# Swapping side chains on a minibinder against a phosphotransferase

Our target was a phosphotransferase from the Telluria group, or possibly one domain of it: MTSVPPSPVFHVIDPAVLLEAAAGNQEIALLLSHTYIDSAPATYARLQQGLQLGDFSAIASQSHALKGMTMLIGAKELTSLLQEMEQAARQRQRLALAEQRLTVLYPAVFEEMQLSIAHSTPGNHA

Our starting minibinder was: LEEIVRNLVFLFPPFLRVLMRRIREYLDSGKASPETRRILEAILKELEEAERRRRRRRRRRRR

Structure prediction before any mutation:
């Protein structure tokens, strides 16, 4: 019996969406996953800084940027939240509730991406 | 292939730079399957070209 890890249940990402973005290529899907892990924290930090400073331009631009990344990984809830934040920022509207939701949802998505990477078979499989 | 490039080319430029770095590293590692190598080389070429166009437009704007 080969060692096959149990399939995790994902609640806030959708690995099927990521694989589709990679045109079914698991090696490329894994590269995209690692790129998300590498890139998302800096964008999130800039978004958090914008929120802290009340910088609506930064909030809009960083929400837009992170939304593009979250779409690739099928993070539908976080993607919807970032769309709301982008629109609210462009209209200079209050963001306190959205910010609260973000501080819960972003780390959950990040953790599931880490689990997805850990669960994936090595990219050396053809 | 065009499907992958289409999904990627409109992404935030700093994300694309990280992606391109990881592609180069993966290709240099020798771990990519022959099929994946061909796809990644094509993707990298397209993303590099798109980045050069964006850099030319940014330079034309006075800073």
């Amino acid at each position: 019996m080969t060692s096959v890890p149990p399939s995790p249940v994902f609640h806030v990402i959708d690995p099927a969406v990521l694989l589709e973005a990679a045109a079914g290529n698991q090696e490329i899907a894994l590269l995209l996953s690692h790129t998300y892990i590498d890139s998302a924290p800096a964008t999130y930090a800039r978004l958090q800084q914008g929120l802290q400073l009340g910088d609506f331009s930064a909030i809009a631009s960083q929400s837009h940027a992170l939304k593009g990344m979250t779409m690739l990984i099928g993070a539908k809830e976080l993607t919807s939240l970032l769309q709301e934040m982008e629109q609210a920022a462009r209209q200079r509207q209050r963001l306190a509730l959205a910010e609260q939701r973000l501080t819960v949802l972003y780390p959950a998505v990040f953790e599931e991406m880490q689990l997805s990477i850990a669960h994936s078979t090595p990219g050396n499989h053809a | 292939l065009e499907e992958i490039v289409r999904n990627l080319v409109f992404l935030f430029p700093p994300f694309l730079r990280v992606l391109m770095r990881r592609i180069r590293e993966y290709l240099d590692s020798g771990k990519a399957s022959p099929e994946t190598r061909r796809i990644l080389e094509a993707i990298l070429k397209e993303l590099e070209e798109a980045e050069r166009r964006r850099r030319r437009r940014r330079r034309r704007r006075r800073r």

The site was mostly helical. The target offered nonpolar side chains, including Ile28, Leu31, Leu32, Met69 and Leu72, alongside the charged Glu27, Asp38 and Arg46. Every structure and every change in binding described here was predicted, and none was measured.

## P14E+S33T

Within the binder, P14E+S33T increased predicted affinity, and this mutant became the running best. The binder's Pro14 had no steady partner, whereas Glu14 formed a salt bridge with target Arg46. Thr33 kept serine's hydroxyl and its hydrogen bonds to target Glu27. The bridge was the likelier explanation, but neither swap was tested alone.

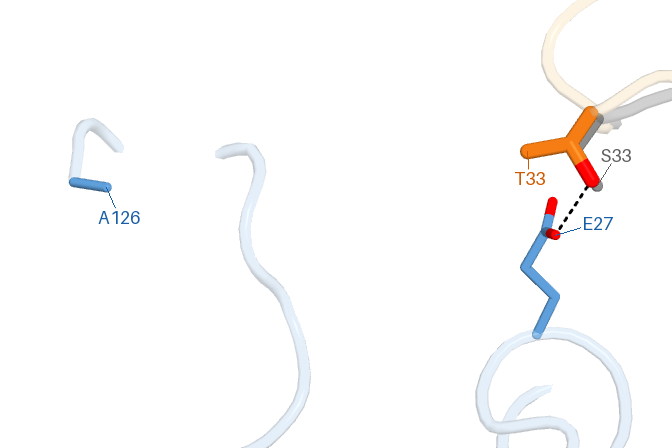
S33T with target Glu27 and Ala126, showing the old side chain in gray, the new in orange and target residues in blue. Each close-up shows one of several predicted models, with close polar atoms joined by dashes; a bond that most other predictions lack is treated as absent in the text.

## R22T+K31H+A32Y

The predicted verdict on R22T+K31H+A32Y was much worse binding. The binder's Arg22 had rested against target His34 and paired with Asp38; the short, neutral threonine did neither. Binder positions 31 and 32 had only grazed target Glu27, but their neighbour Thr33 now lost its hydrogen bonds to it. Either disruption could have mattered.

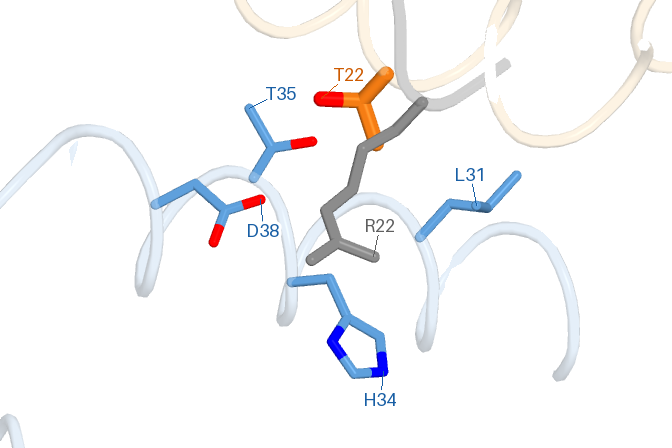
R22T with target Leu31, His34, Thr35 and Asp38.

## F12P

The F12P mutant, modelled with the target, seemed a stronger binder and was carried forward. In the binder's loop, Phe12 had touched target Ala65, while Pro12 reached both Ala65 and Met69. Proline's compact ring may have fitted more closely, or stiffened the loop in a useful shape.

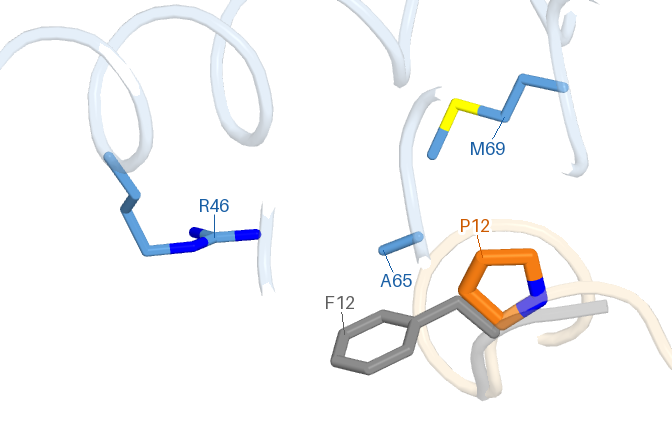
F12P with target Arg46, Ala65 and Met69.

## I4L

The I4L swap left predicted affinity about the same and was not kept. In the binder's first helix, Ile4 had met target Ala22 and Ala23. Leucine retained only Ala22, suggesting that the Ala23 contact counted for little.

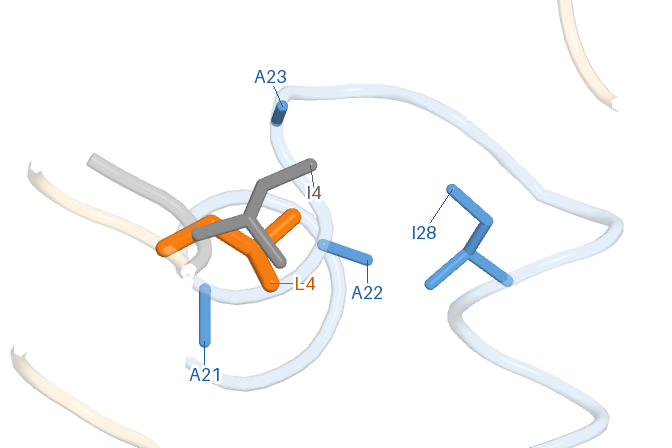
I4L with target Ala21, Ala22, Ala23 and Ile28.

## K31R

For K31R, computed binding held steady, so Lys31 stayed. At this binder loop position, both side chains merely brushed target Glu27. Opposite charges apparently offered little without a close approach.

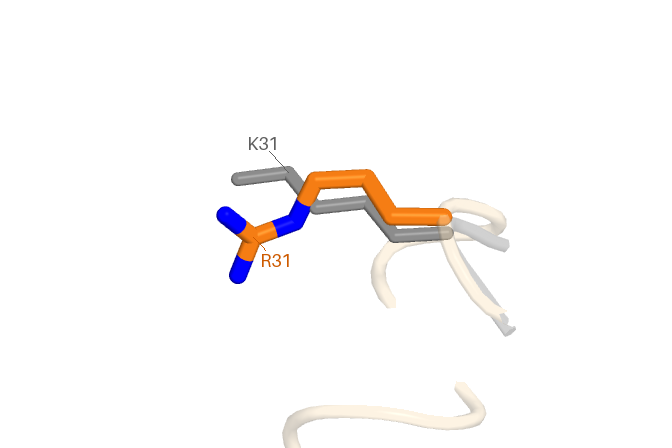
K31R, with no target residue near enough to be drawn.

## N7K+L16Q+E49K

Modelled in complex, N7K+L16Q+E49K appeared to bind more strongly and became the running best. The binder's Asn7 had scarcely reached target Ala21, whereas the longer lysine lay against it. Binder positions 16 and 49 made no lasting contact before or after, but the unchanged Arg21 gained a salt bridge to target Asp38. We could not credit any one swap.

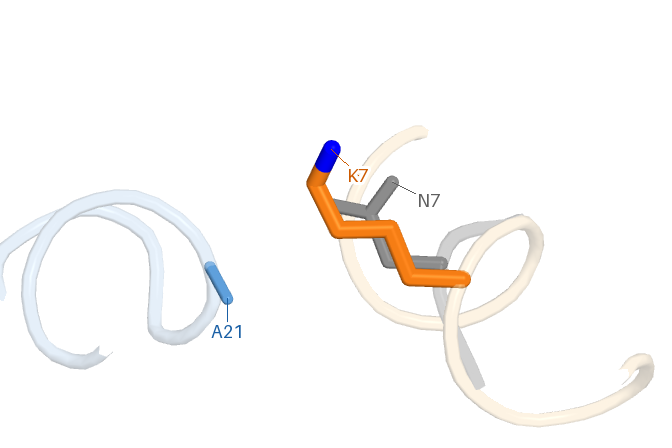
N7K with target Ala21.

## P12F+F15T+T36M

Together, P12F+F15T+T36M sharply decreased predicted affinity. Restoring the binder's Phe12 gave up that position's contact with target Met69. Binder Phe15 had spanned target Thr35, Tyr36, Met69 and Leu72, while the small threonine reached only Met69. Binder Met36, lacking a hydroxyl, touched target Asn25 and Ile28 but forfeited Thr36's hydrogen bonds to Asn25 and Glu27. The binder's Thr33 let go of Glu27 too, so both packing and polar contacts suffered.

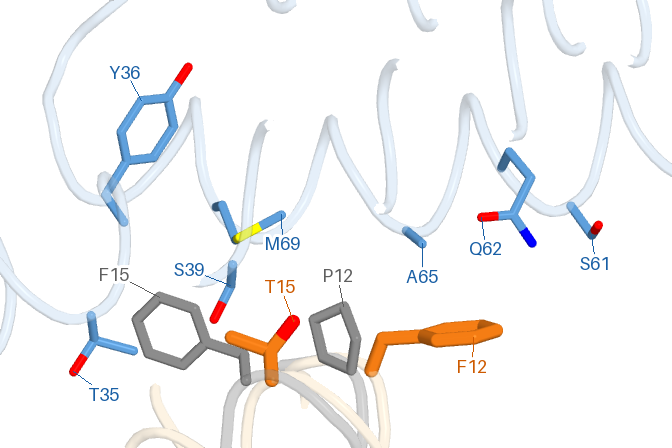
F15T and P12F with target Thr35, Tyr36, Ser39, Ser61, Gln62, Ala65 and Met69.

## I4L+R21Q+Y26G

With I4L+R21Q+Y26G, predicted binding worsened. Glycine removed the binder's Tyr26 side chain, which had lain against target Glu27 and Leu31 and hydrogen-bonded to Glu27. Binder Thr33 also lost its bonds there, and neutral Gln21 gave up the bridge to target Asp38. Binder Leu4 made only glancing contacts, but I4L alone had been tolerated, which pointed toward the other two swaps.

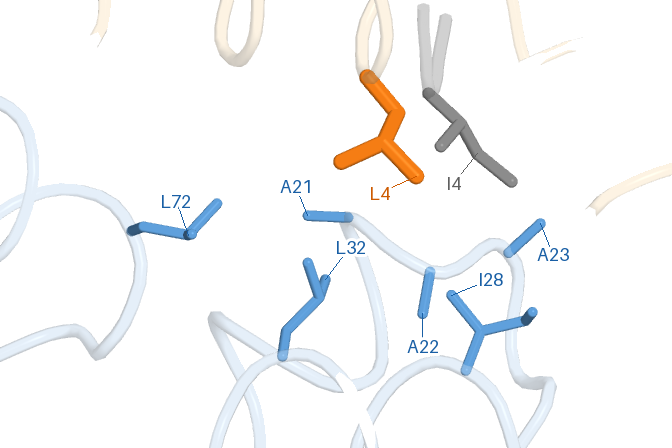
I4L with target Ala21, Ala22, Ala23, Ile28, Leu32 and Leu72.

## F15I+I39Q

The modelled F15I+I39Q mutant seemed a weaker binder. Its Ile15 touched target Ser39 and Met69 but missed Thr35, Tyr36 and Leu72, which the aromatic ring had covered. Binder Gln39 stayed against target Ile28 and added a hydrogen bond to Asn25, apparently too little to compensate.

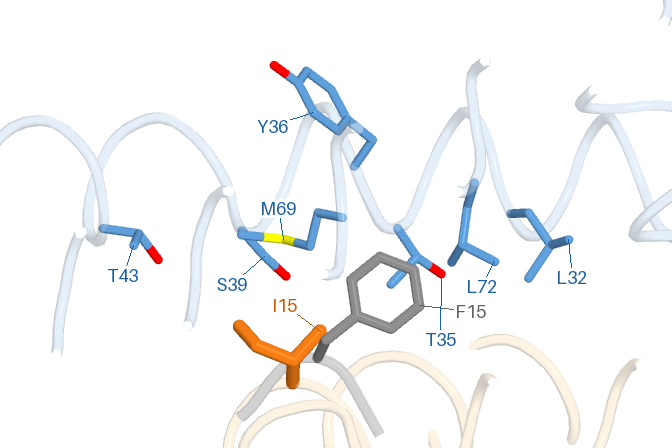
F15I with target Leu32, Thr35, Tyr36, Ser39, Thr43, Met69 and Leu72.

## I4M+L19K+Y26F

The I4M+L19K+Y26F swaps greatly decreased predicted affinity. This mutant could not be placed reliably on the target, leaving us only the old contacts to reason from. Binder Leu19 had sat against target Leu32 and Thr35, where lysine might have buried a charge. Binder Phe26 lacked tyrosine's hydroxyl for bonding to target Glu27. The part played by binder Met4 was unclear.

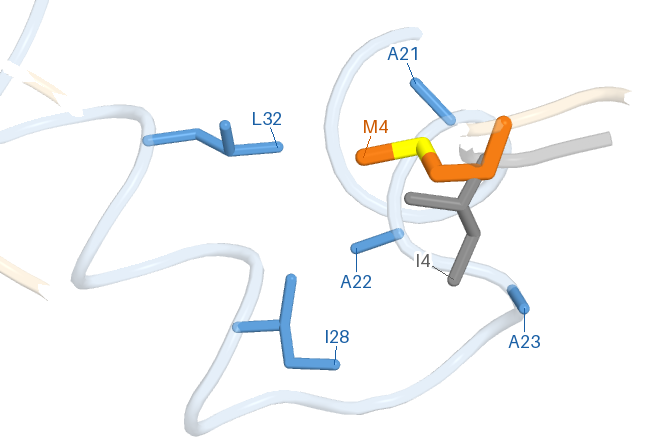
I4M, with the mutant laid onto the earlier design's pose, beside target Ala21, Ala22, Ala23, Ile28 and Leu32.

## F15I

The computed verdict on F15I alone was worse binding. Again the binder's Ile15 traded target Thr35, Tyr36 and Leu72 for Ser39, and its Pro12 lost target Met69. Here we had the swap in isolation, and it suggested that being hydrophobic was not enough: this patch suited a broad, flat ring.

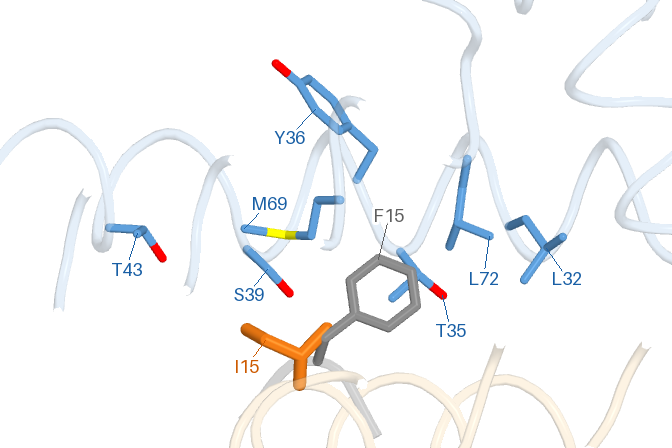
F15I with target Leu32, Thr35, Tyr36, Ser39, Thr43, Met69 and Leu72.

## L11I+R22Q

In the modelled complex, L11I+R22Q looked weaker than the running best. Binder position 11 shifted from target Gly68 to Leu72. Binder Gln22 kept the contact with target His34 and hydrogen-bonded to Thr35 and Asp38, but the salt bridges from binder positions 21 and 22 both vanished. Neutral hydrogen bonds may have been a poor substitute, though L11I could have contributed.

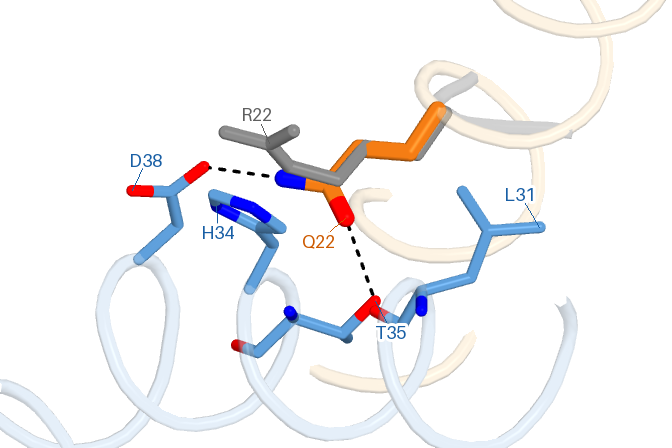
R22Q with target Leu31, His34, Thr35 and Asp38.

## I39M

Within the binder's third helix, I39M hardly altered predicted affinity and was not kept. Methionine leaned on target Ile28 just as isoleucine had, so either nonpolar side chain seemed adequate.

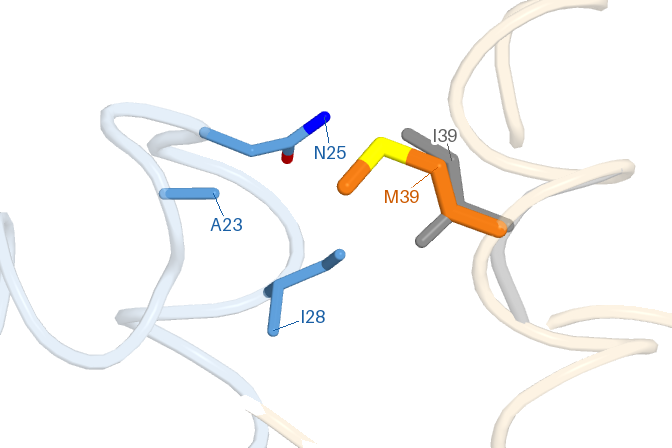
I39M with target Ala23, Asn25 and Ile28.

## V18S+R63Q

For V18S+R63Q, predicted binding was steady, and the running best stood. The binder's Val18 had nestled against target Thr35 and Asp38. Ser18 instead hydrogen-bonded to Asp38, while binder Arg21 lost its bridge there, perhaps an even trade. Position 63, at the binder's tail, had no stable target contact either way.

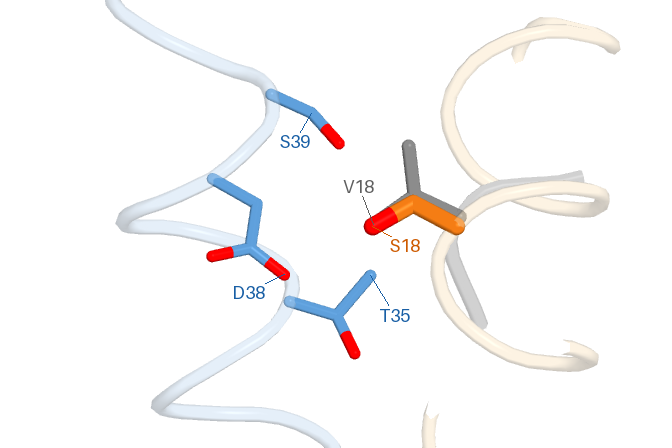
V18S with target Thr35, Asp38 and Ser39.

## P12V+T36Y

As modelled, P12V+T36Y appeared to be a far weaker binder. Its Val12 kept target Ala65 but lost Met69. Its bulky Tyr36 pressed against target Glu27 and Ile28 without threonine's hydrogen bonds to Asn25 and Glu27, and binder Tyr26 lost Glu27 as well. Tyrosine's hydroxyl probably sat too far out to replace threonine's, although the two swaps were not separated.

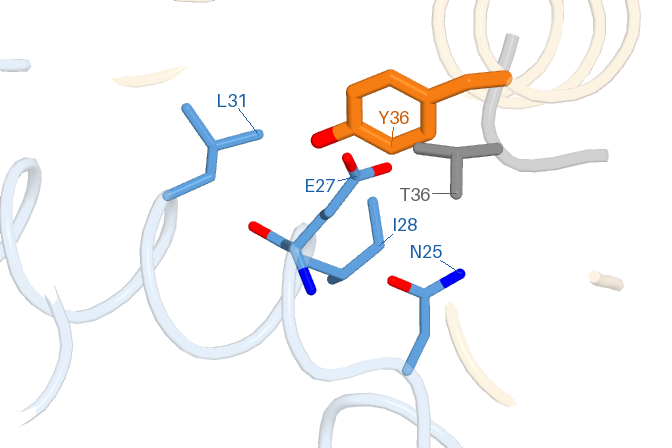
T36Y with target Asn25, Glu27, Ile28 and Leu31.

## I4T+E14L

The I4T+E14L pair made little difference to predicted affinity and was not carried forward. Binder Thr4 hydrogen-bonded to the target backbone at Ala21 and Ala23, while Leu14 gave up the salt bridge to target Arg46. Gain and loss may have cancelled, or the bridge may have mattered less than it first appeared.

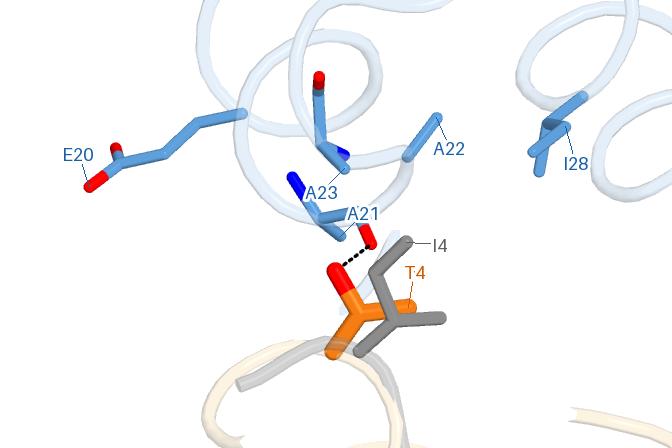
I4T with target Glu20, Ala21, Ala22, Ala23 and Ile28.

## The final design and what the target wanted

The overall best carried N7K+F12P+P14E+L16Q+S33T+E49K. It was predicted to bind far better than the start, with a confidently modelled interface.

Its sequence was: LEEIVRKLVFLPPEFQRVLMRRIREYLDSGKATPETRRILEAILKELEKAERRRRRRRRRRRR

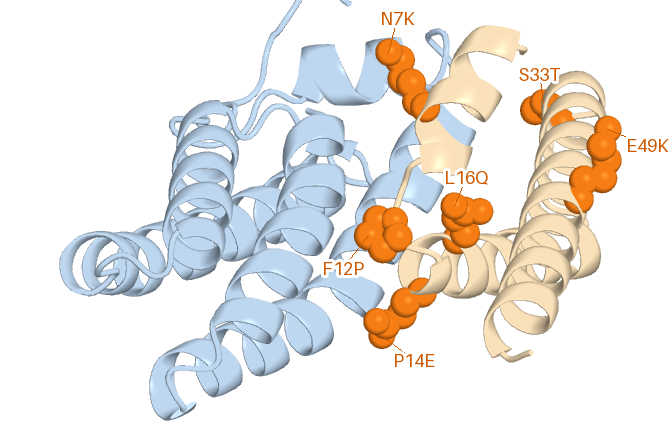
The final complex, with the target pale blue, the binder pale orange and side chains that differ from the start as orange spheres.

So what did the predictions favor? First came nonpolar packing: an aromatic ring at binder position 15, with compact Pro12 beside it on target Met69. The binder's Leu19, Ile39 and Leu40 covered target Ile28, Leu31 and Leu32, though Leu40 was never varied.

Second came partners for the target's acids. The binder's hydroxyl-bearing Tyr26, Thr33 and Thr36 surrounded target Glu27, and its Arg21 and Arg22 paired with target Asp38. Binder Glu14 complemented target Arg46, with less certain benefit, while binder positions 4, 18, 31 and 39 tolerated some change.

The predictions argued against replacing the binder's Phe15 with a smaller side chain. On the evidence of combined swaps, they also disfavored a charge at binder position 19, removing the charge at 22, losing tyrosine at 26 and adding bulk at 36.